# A minibinder interface on a tautomerase family protein

The target is a tautomerase family protein from Gammaproteobacteria. Its site is a mostly helical surface where charged side chains surround a small nonpolar patch.

Target sequence: MPLLTFDLIEGRTEQEIKTLLDAAHRAVLRAFEVPERDRYQIVHENKAHHMVIDDTGLGLTRSRDLVVVRVYTSPRSEAQKQRFFAILQGELAEHCGLSGDDLMVSIISNQKGDWSFGRGVAQYLTGDL

Starting minibinder, 63 residues: MVLSEEEMRRLARSLGLTDQDFKDAMIFAAAQSRGKGDSSEEFFTANFLEYAFDLRDERAARQ

A model of the two together, with the target as the first chain:
């Protein structure tokens, strides 16, 4: 199920965005082991002054390549979350050249019954999922 | 404890992990071990083992 939103500073090409989305989906599949077709991704391109993401006192060097990812998902174990953070960083570094200093991720847990995939139905509550 | 890369690869295979699972475990271990100074190899091995055994156990629990 996971729904991902990506807040980026504008400037990437369409191909660069496609590569980023493909890499992020591979990380979802390996960390959460969901079906391949459970792919829900939204990209928000922002002007640079609309994103304020400081280094959290960690000594990070954020650049204009900053990527902030929010992940809406049913509950995942601490181990699954830690795997996702590492796998996503590895995928984005390898395929997009993204520095670990430029990746921020937040996982927002809800319940299966909080989802409707369409038609105004909660498919996990009806048993259709 | 410190394991070589080859020993870690053989262990992952013995646990039923794929080559991709091994690569991901190495990435996780590297990230977790950054900045550990004197004991970086020991922290690396410990984090690799934690990842590998946890993944094996989670998959077994789904049977």
């Amino acid at each position: 199920m996971p729904l991902l939103t990506f807040d980026l500073i504008e400037g990437r090409t369409e191909q660069e965005i496609k590569t980023l989305l493909d890499a992020a989906h591979r990380a979802v599949l390996r960390a959460f082991e969901v079906p391949e077709r459970d792919r829900y991704q939204i990209v928000h391109e922002n002007k640079a002054h609309h994103m304020v993401i400081d280094d959290t006192g960690l000594g990070l060097t954020r650049s204009r390549d900053l990527v902030v990812v929010r992940v809406y998902t049913s509950p995942r174990s601490e181990a699954q979350k830690q795997r996702f953070f590492a796998i996503l960083q590895g995928e984005l570094a390898e395929h997009c050249g993204l520095s670990g200093d430029d990746l921020m991720v937040s996982i927002i847990s809800n319940q299966k019954g909080d989802w409707s995939f369409g038609r105004g139905v909660a498919q996990y509550l009806t048993g259709d999922l | 404890m410190v394991l070589s890369e080859e020993e870690m690869r053989r262990l992952a295979r013995s646990l039923g992990l794929t080559d991709q699972d091994f690569k991901d475990a190495m990435i996780f271990a590297a990230a977790q071990s950054r900045g550990k100074g004197d004991s970086s190899e020991e922290f690396f091995t410990a984090n690799f083992l934690e990842y590998a055994f946890d993944l094996r156990d989670e998959r077994a629990a789904r049977q």

On the target, Ala86, Ile87 and Gly90 form the patch, with Arg30, Glu33, Gln80, Arg83, Glu91 and Glu94 around it. The binder meets this surface with helices 2 and 3. All mutations are in the binder, and each mutant is built on and compared with the best design so far. The structures and the changes in binding are computational predictions, and none is confirmed by measurement.

## Helix 3 and the middle of helix 2

Glu58Val + Arg59Lys probably impairs binding, and the predicted loss is large. Beforehand, binder Glu58 lies against target Gln80 and forms a salt bridge with target Arg83, while binder Arg59 pairs with target Glu33. The mutant cannot be placed reliably on the target. Valine removes a charge and lysine changes the reach and shape of another, so either could be responsible.

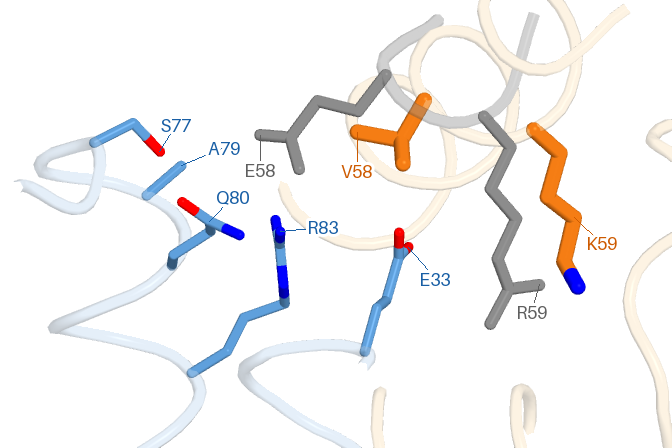
Glu58Val + Arg59Lys near target Glu33, Gln80 and Arg83, with old side chains in gray, new ones in orange and target residues in blue. Throughout, dashed lines are the polar contacts of just the one model drawn; only those that persist from model to model count as bonds in the text.

It would seem that Asp24Asn + Leu55Thr leaves predicted affinity far lower. Binder Asp24 normally makes a salt bridge with target Arg30 and rests against target Ile87, while binder Leu55 grazes target Arg83. No dependable binding arrangement emerges for the mutant. Asparagine lacks the charge for that bridge and threonine is a poorer helix former than leucine, but their effects cannot be separated here.

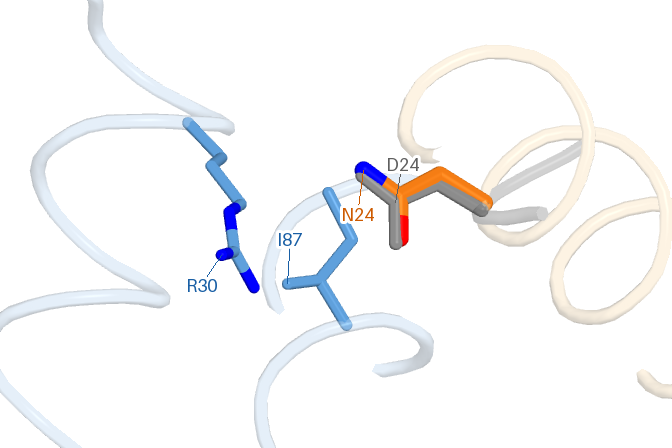
Asp24Asn beside target Arg30 and Ile87.

One would expect the Lys23Arg + Ile27Trp mutant to bind more tightly than the best design so far, and both mutations are carried forward. Binder Ile27 contacts target Gly90, and the tryptophan extends that contact to target Glu91. Glycine has no side chain, so it plausibly leaves room for a broad ring to lie against the helix. At binder position 23, the salt bridge with target Glu94 fades to a glancing contact.

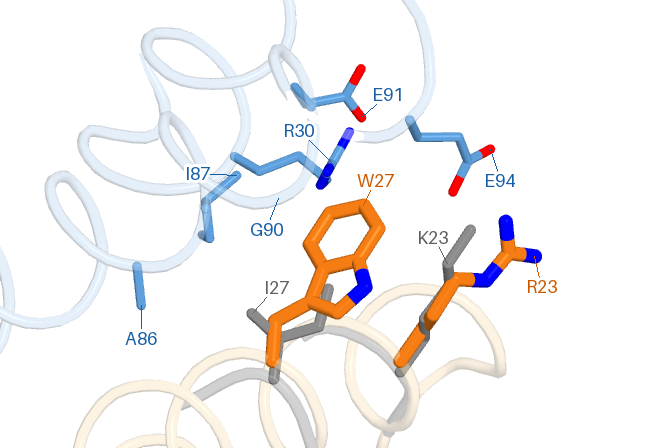
Lys23Arg + Ile27Trp facing target Ile87, Gly90, Glu91 and Glu94.

## Binder position 20 and the periphery

According to the structural model, Gln20Leu decreases binding, and it is set aside. Both glutamine and leucine lie against target Arg30. The side chain loses its polar amide, but the contacts offer no clear explanation for the drop.

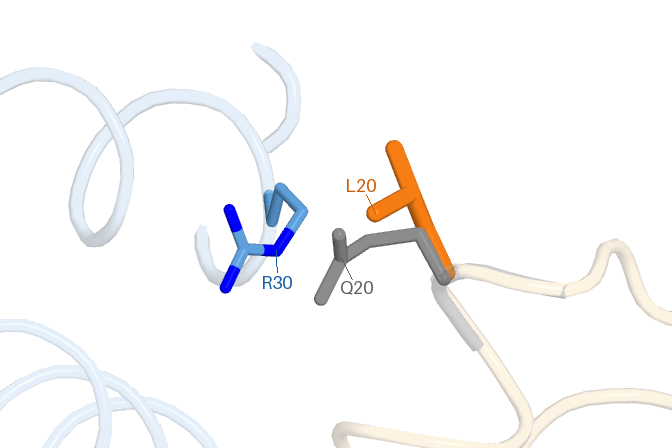
Gln20Leu next to target Arg30.

Predicted affinity after Arg10Glu is about unchanged, and the mutation is not kept. Binder position 10 is in helix 1, where neither residue has a lasting contact with the target, which may be why a charge reversal is tolerated. Elsewhere, binder Trp27 shifts from target Glu91 toward target Ala86 and Gln89, hydrogen bonding to the alanine's backbone.

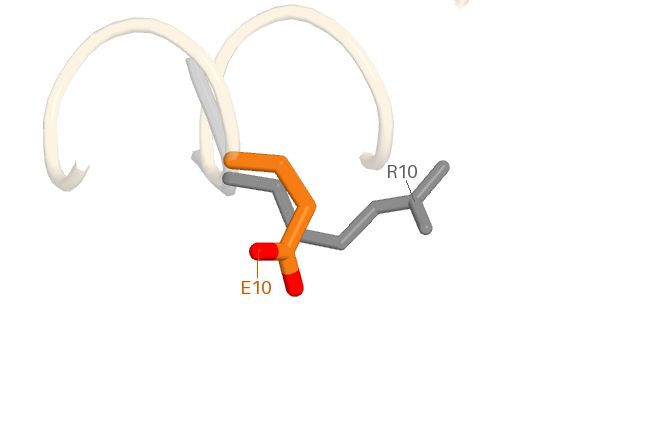
Arg10Glu, with no target residue near enough to show.

Gln20Trp + Glu58Gln probably impairs binding severely, going by the prediction, and no credible complex is found. Before the change, binder Gln20 touches target Arg30, and binder Glu58 pairs with target Arg83 despite sitting near the negative charge of target Glu33. Glutamine at position 58 would ease that repulsion but give up the salt bridge. The bulk of tryptophan at position 20 may also contribute.

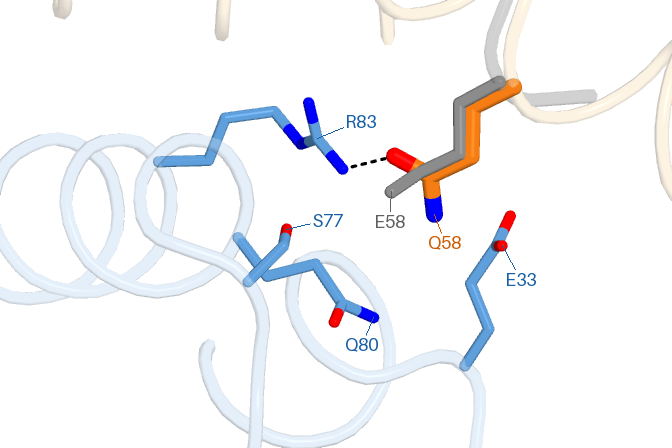
Glu58Gln among target Glu33, Ser77, Gln80 and Arg83.

It would seem that Gln20Leu + Ser33Ala leaves predicted affinity higher, and the pair is carried forward. Binder Leu20 stays against target Arg30 and now hydrogen bonds to it through the backbone. Binder Asp21 gains a salt bridge with the same arginine, and binder Arg23 gains one with target Glu91, though it also nears the positive target Arg30.

Since Gln20Leu alone is unfavorable on the same design, Ser33Ala appears to make the difference. Neither serine nor alanine at binder position 33 holds a contact with the target, so the effect is presumably indirect. Alanine favors helices more than serine does and may steady helix 2.

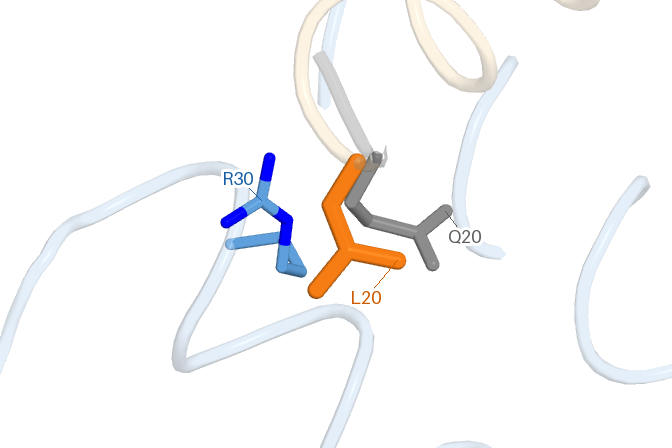
Gln20Leu alongside target Arg30.

One would expect the Leu20Asp + Trp27Arg mutant to bind much more weakly than the best design so far. Binder Trp27 spreads over target Ile87, Gly90, Glu91 and Glu94. Arginine keeps the glycine contact, hydrogen bonds to its backbone and forms salt bridges with the glutamates, but it leaves the isoleucine and brings positive charge near target Arg30. Binder Asp20 still touches that arginine without the backbone hydrogen bond, and binder Asp21 and Arg23 lose their salt bridges. The new charge pairs apparently cannot repay these losses.

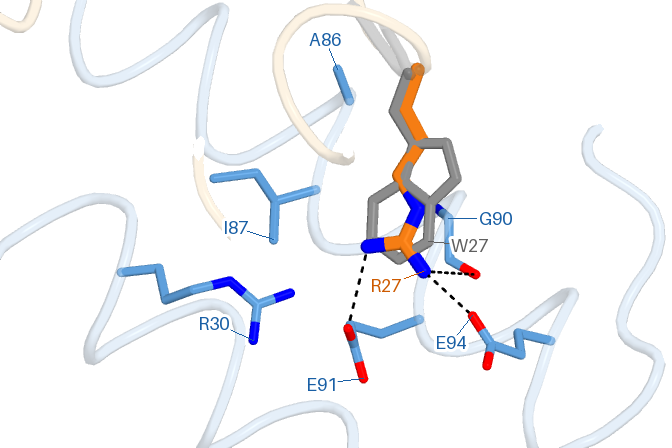
Trp27Arg with target Arg30, Ile87, Gly90, Glu91 and Glu94.

According to the structural model, Met1Ser increases binding, and it joins the best design so far. The position is in the loop at the binder's N terminus, and neither methionine nor serine engages the target consistently. The contacts do not explain this gain.

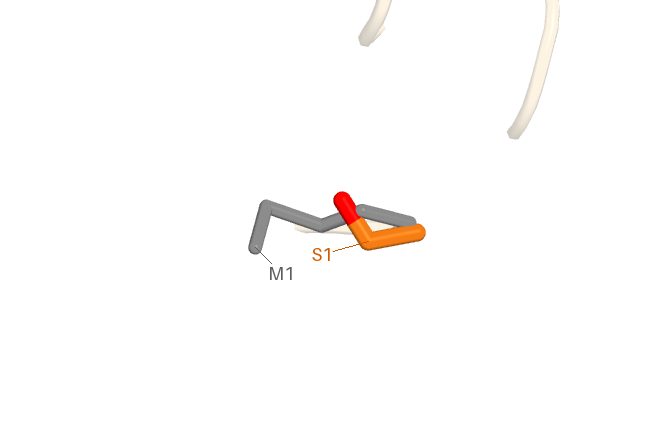
Met1Ser, with no target residue close enough to appear.

## Binder positions 27 and 58

Predicted affinity after Trp27Lys + Asp54Glu is sharply reduced, and the mutant has no trustworthy placement. Binder Trp27 otherwise covers target Ile87, Gly90 and Glu91, while binder Asp54 in helix 3 only brushes target Arg83. A thin, flexible lysine seems a poor substitute for the flat ring, although the longer acid at position 54 may share the blame.

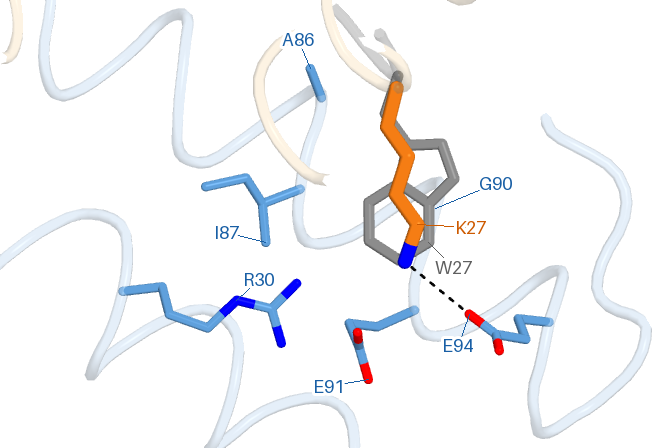
Trp27Lys opposite target Ile87, Gly90, Glu91 and Glu94.

Trp27Ile + Ser39Asp probably impairs binding, by a wide computed margin. It removes the ring from target Ile87, Gly90 and Glu91 and adds a charge at a binder loop position with no regular target contact. How this mutant would sit on the target is uncertain. Isoleucine offers less surface than tryptophan, but it does contact the target in the starting design, so the loop mutation may matter too.

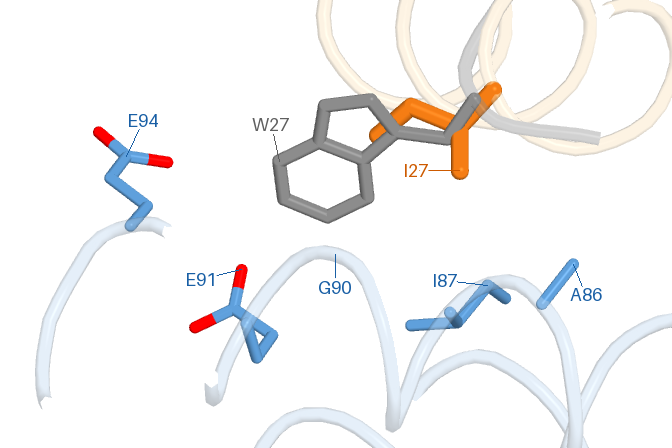
Trp27Ile near target Ala86, Ile87, Gly90 and Glu91.

It would seem that Glu58Tyr leaves modelled affinity far lower. The tyrosine rests against target Gln80 and hydrogen bonds to it, while the salt bridge with target Arg83 disappears. This mutant isolates binder position 58 and suggests that pairing with the arginine is worth more than the new contacts and the relief of repulsion from target Glu33.

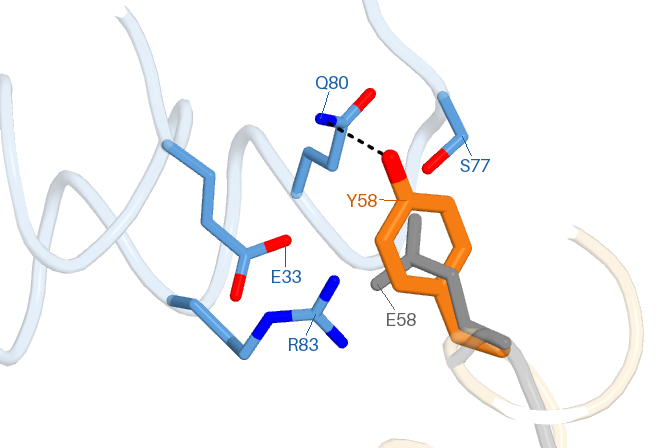
Glu58Tyr beside target Glu33, Gln80 and Arg83.

One would expect the Leu20Ile + Glu58Ala mutant to bind far more weakly than the best design so far. Binder Ala58 has no lasting contact with the target, so the bridge to target Arg83 is again missing. Binder Ile20 still touches target Arg30, but its backbone hydrogen bond goes, as does the salt bridge from binder Asp21. New contacts, including binder Arg23 with target Glu94 and binder Phe28 with target Gln82, do not appear to compensate.

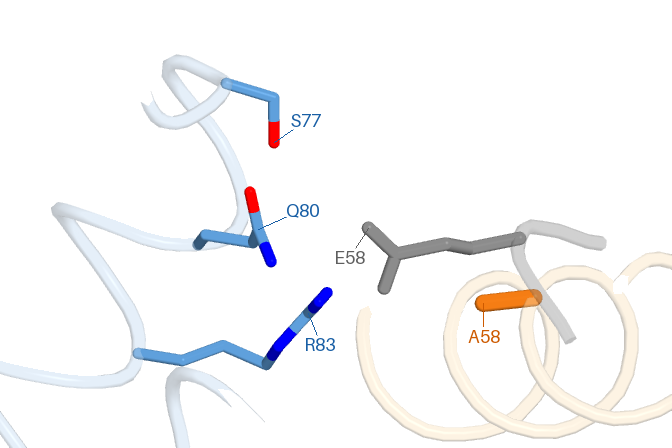
Glu58Ala with target Ser77, Gln80 and Arg83.

## Helix 2 against target Arg30, Glu91 and Glu94

According to the structural model, Asp21Leu greatly decreases binding. Binder Asp21 forms a salt bridge with target Arg30, whereas leucine hardly reaches it. Binder Leu20 also loses its backbone hydrogen bond to that arginine, and binder Trp27 comes off target Ile87. Although some contacts form elsewhere, the aspartate seems to hold helix 2 in a position that serves its neighbors as well.

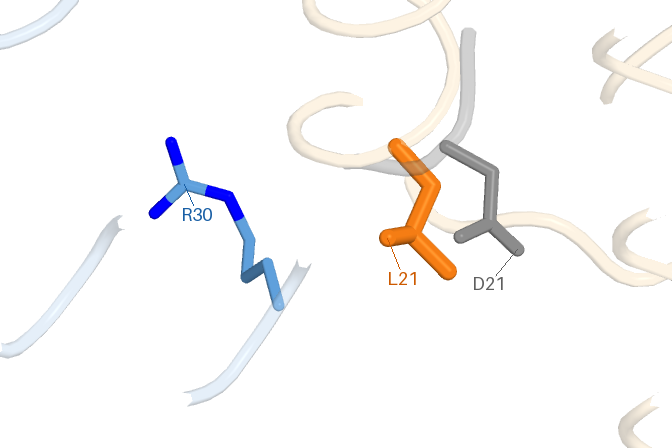
Asp21Leu next to target Arg30.

Computed affinity after Arg23Lys is reduced. Binder Arg23 pairs with target Glu91, while lysine pairs with target Glu94 instead. Some crowding of positive charges around target Arg30 eases, but that residue loses its hydrogen bond with binder Leu20 and its salt bridge with binder Asp21. The charge is the same, so arginine's longer reach and broad guanidinium group may be what support the better fit.

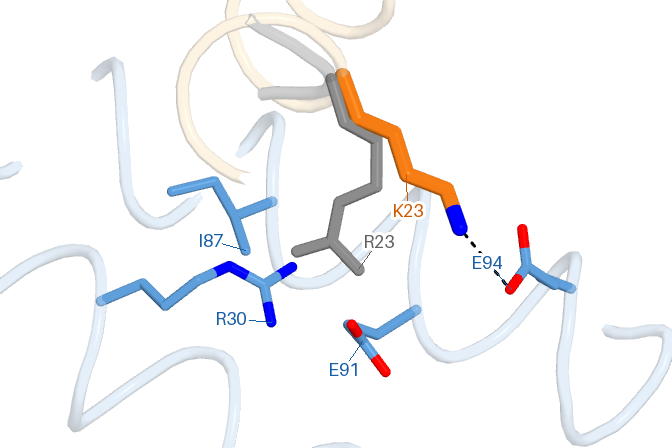
Arg23Lys among target Arg30, Ile87, Glu91 and Glu94.

Asp24Glu probably impairs binding, as modelled. Glutamate keeps both the salt bridge with target Arg30 and the contact with target Ile87, and binder Arg23 gains a bridge to target Glu94. However, the backbone hydrogen bond from binder Leu20 to target Arg30 is lost. The extra methylene may disturb a closely fitted arrangement around that arginine.

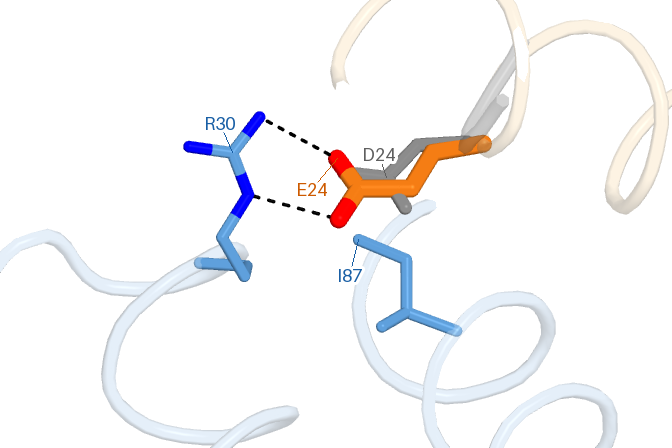
Asp24Glu facing target Arg30 and Ile87.

It would seem that Arg23Lys + Ala33Gln leaves predicted affinity lower. Binder position 23 again trades target Glu91 for target Glu94, and binder Leu20 and Asp21 again lose their polar bonds to target Arg30. Binder Gln33, like the alanine, makes no persistent contact. The result resembles Arg23Lys alone, so glutamine shows no clear effect of its own.

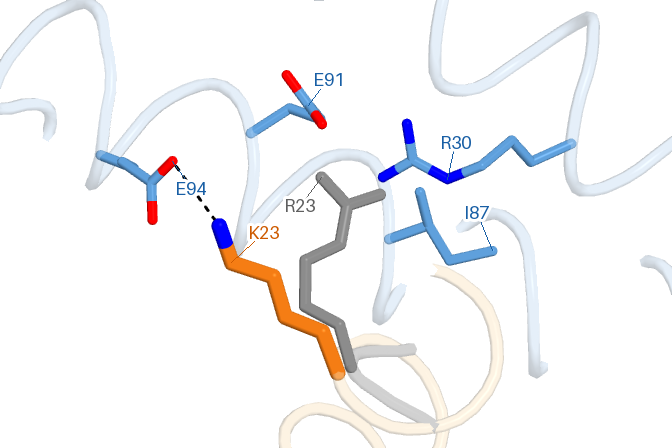
Arg23Lys near target Arg30, Glu91 and Glu94.

One would expect the Thr18Asp + Trp27Tyr mutant to bind much more weakly than the best design so far. Binder position 18, in a loop, only skims target Arg30 with either residue. Binder Tyr27 stays over target Gly90 and hydrogen bonds to target Glu94, but lacks tryptophan's contacts with target Ile87 and Glu91. The smaller ring is a plausible cause, though an effect of the added loop charge cannot be excluded.

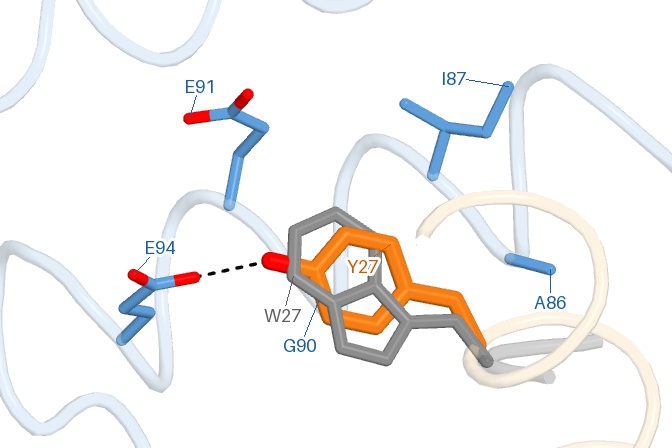
Trp27Tyr opposite target Ile87, Gly90, Glu91 and Glu94.

## The whole interface

The best design overall carries Met1Ser + Gln20Leu + Lys23Arg + Ile27Trp + Ser33Ala. It is predicted to bind far better than the starting design, and its interface is modelled with confidence.

Final sequence: SVLSEEEMRRLARSLGLTDLDFRDAMWFAAAQARGKGDSSEEFFTANFLEYAFDLRDERAARQ

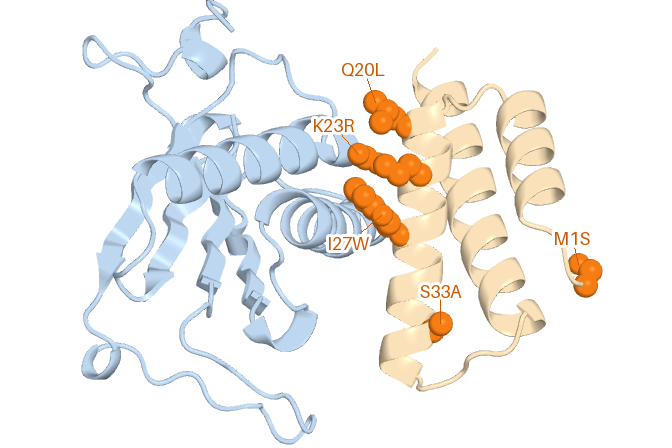
The final complex, with the target in pale blue, the binder in pale orange and side chains that differ from the start as orange spheres.

On binder helix 2, the predictions favor short acidic side chains at positions 21 and 24 to pair with target Arg30, and arginine at position 23 to reach target Glu91. They favor tryptophan at position 27, lying across target Ile87, Gly90 and Glu91, although every change there comes with a second mutation. Binder Leu20 meets target Arg30 and is favored together with binder Ala33, but not alone. Away from the interface, binder Ser1 helps for reasons that remain unclear.

On helix 3, they favor binder Glu58 paired with target Arg83. Binder Tyr51 and Leu55 lie against the same arginine, binder Arg59 and Arg62 pair with target Glu33, and binder Phe28 from helix 2 covers target Ala86, but none of these supporting residues is tested individually.

The predictions argue against removing the negative charge at binder position 21 or 58 and, less directly, against replacing Trp27 with a smaller or positively charged side chain. Even the conservative Arg23Lys and Asp24Glu lower predicted affinity. A new hydrogen bond or salt bridge appears to be a poor trade when it loosens the binder's hold on target Arg30 or Arg83.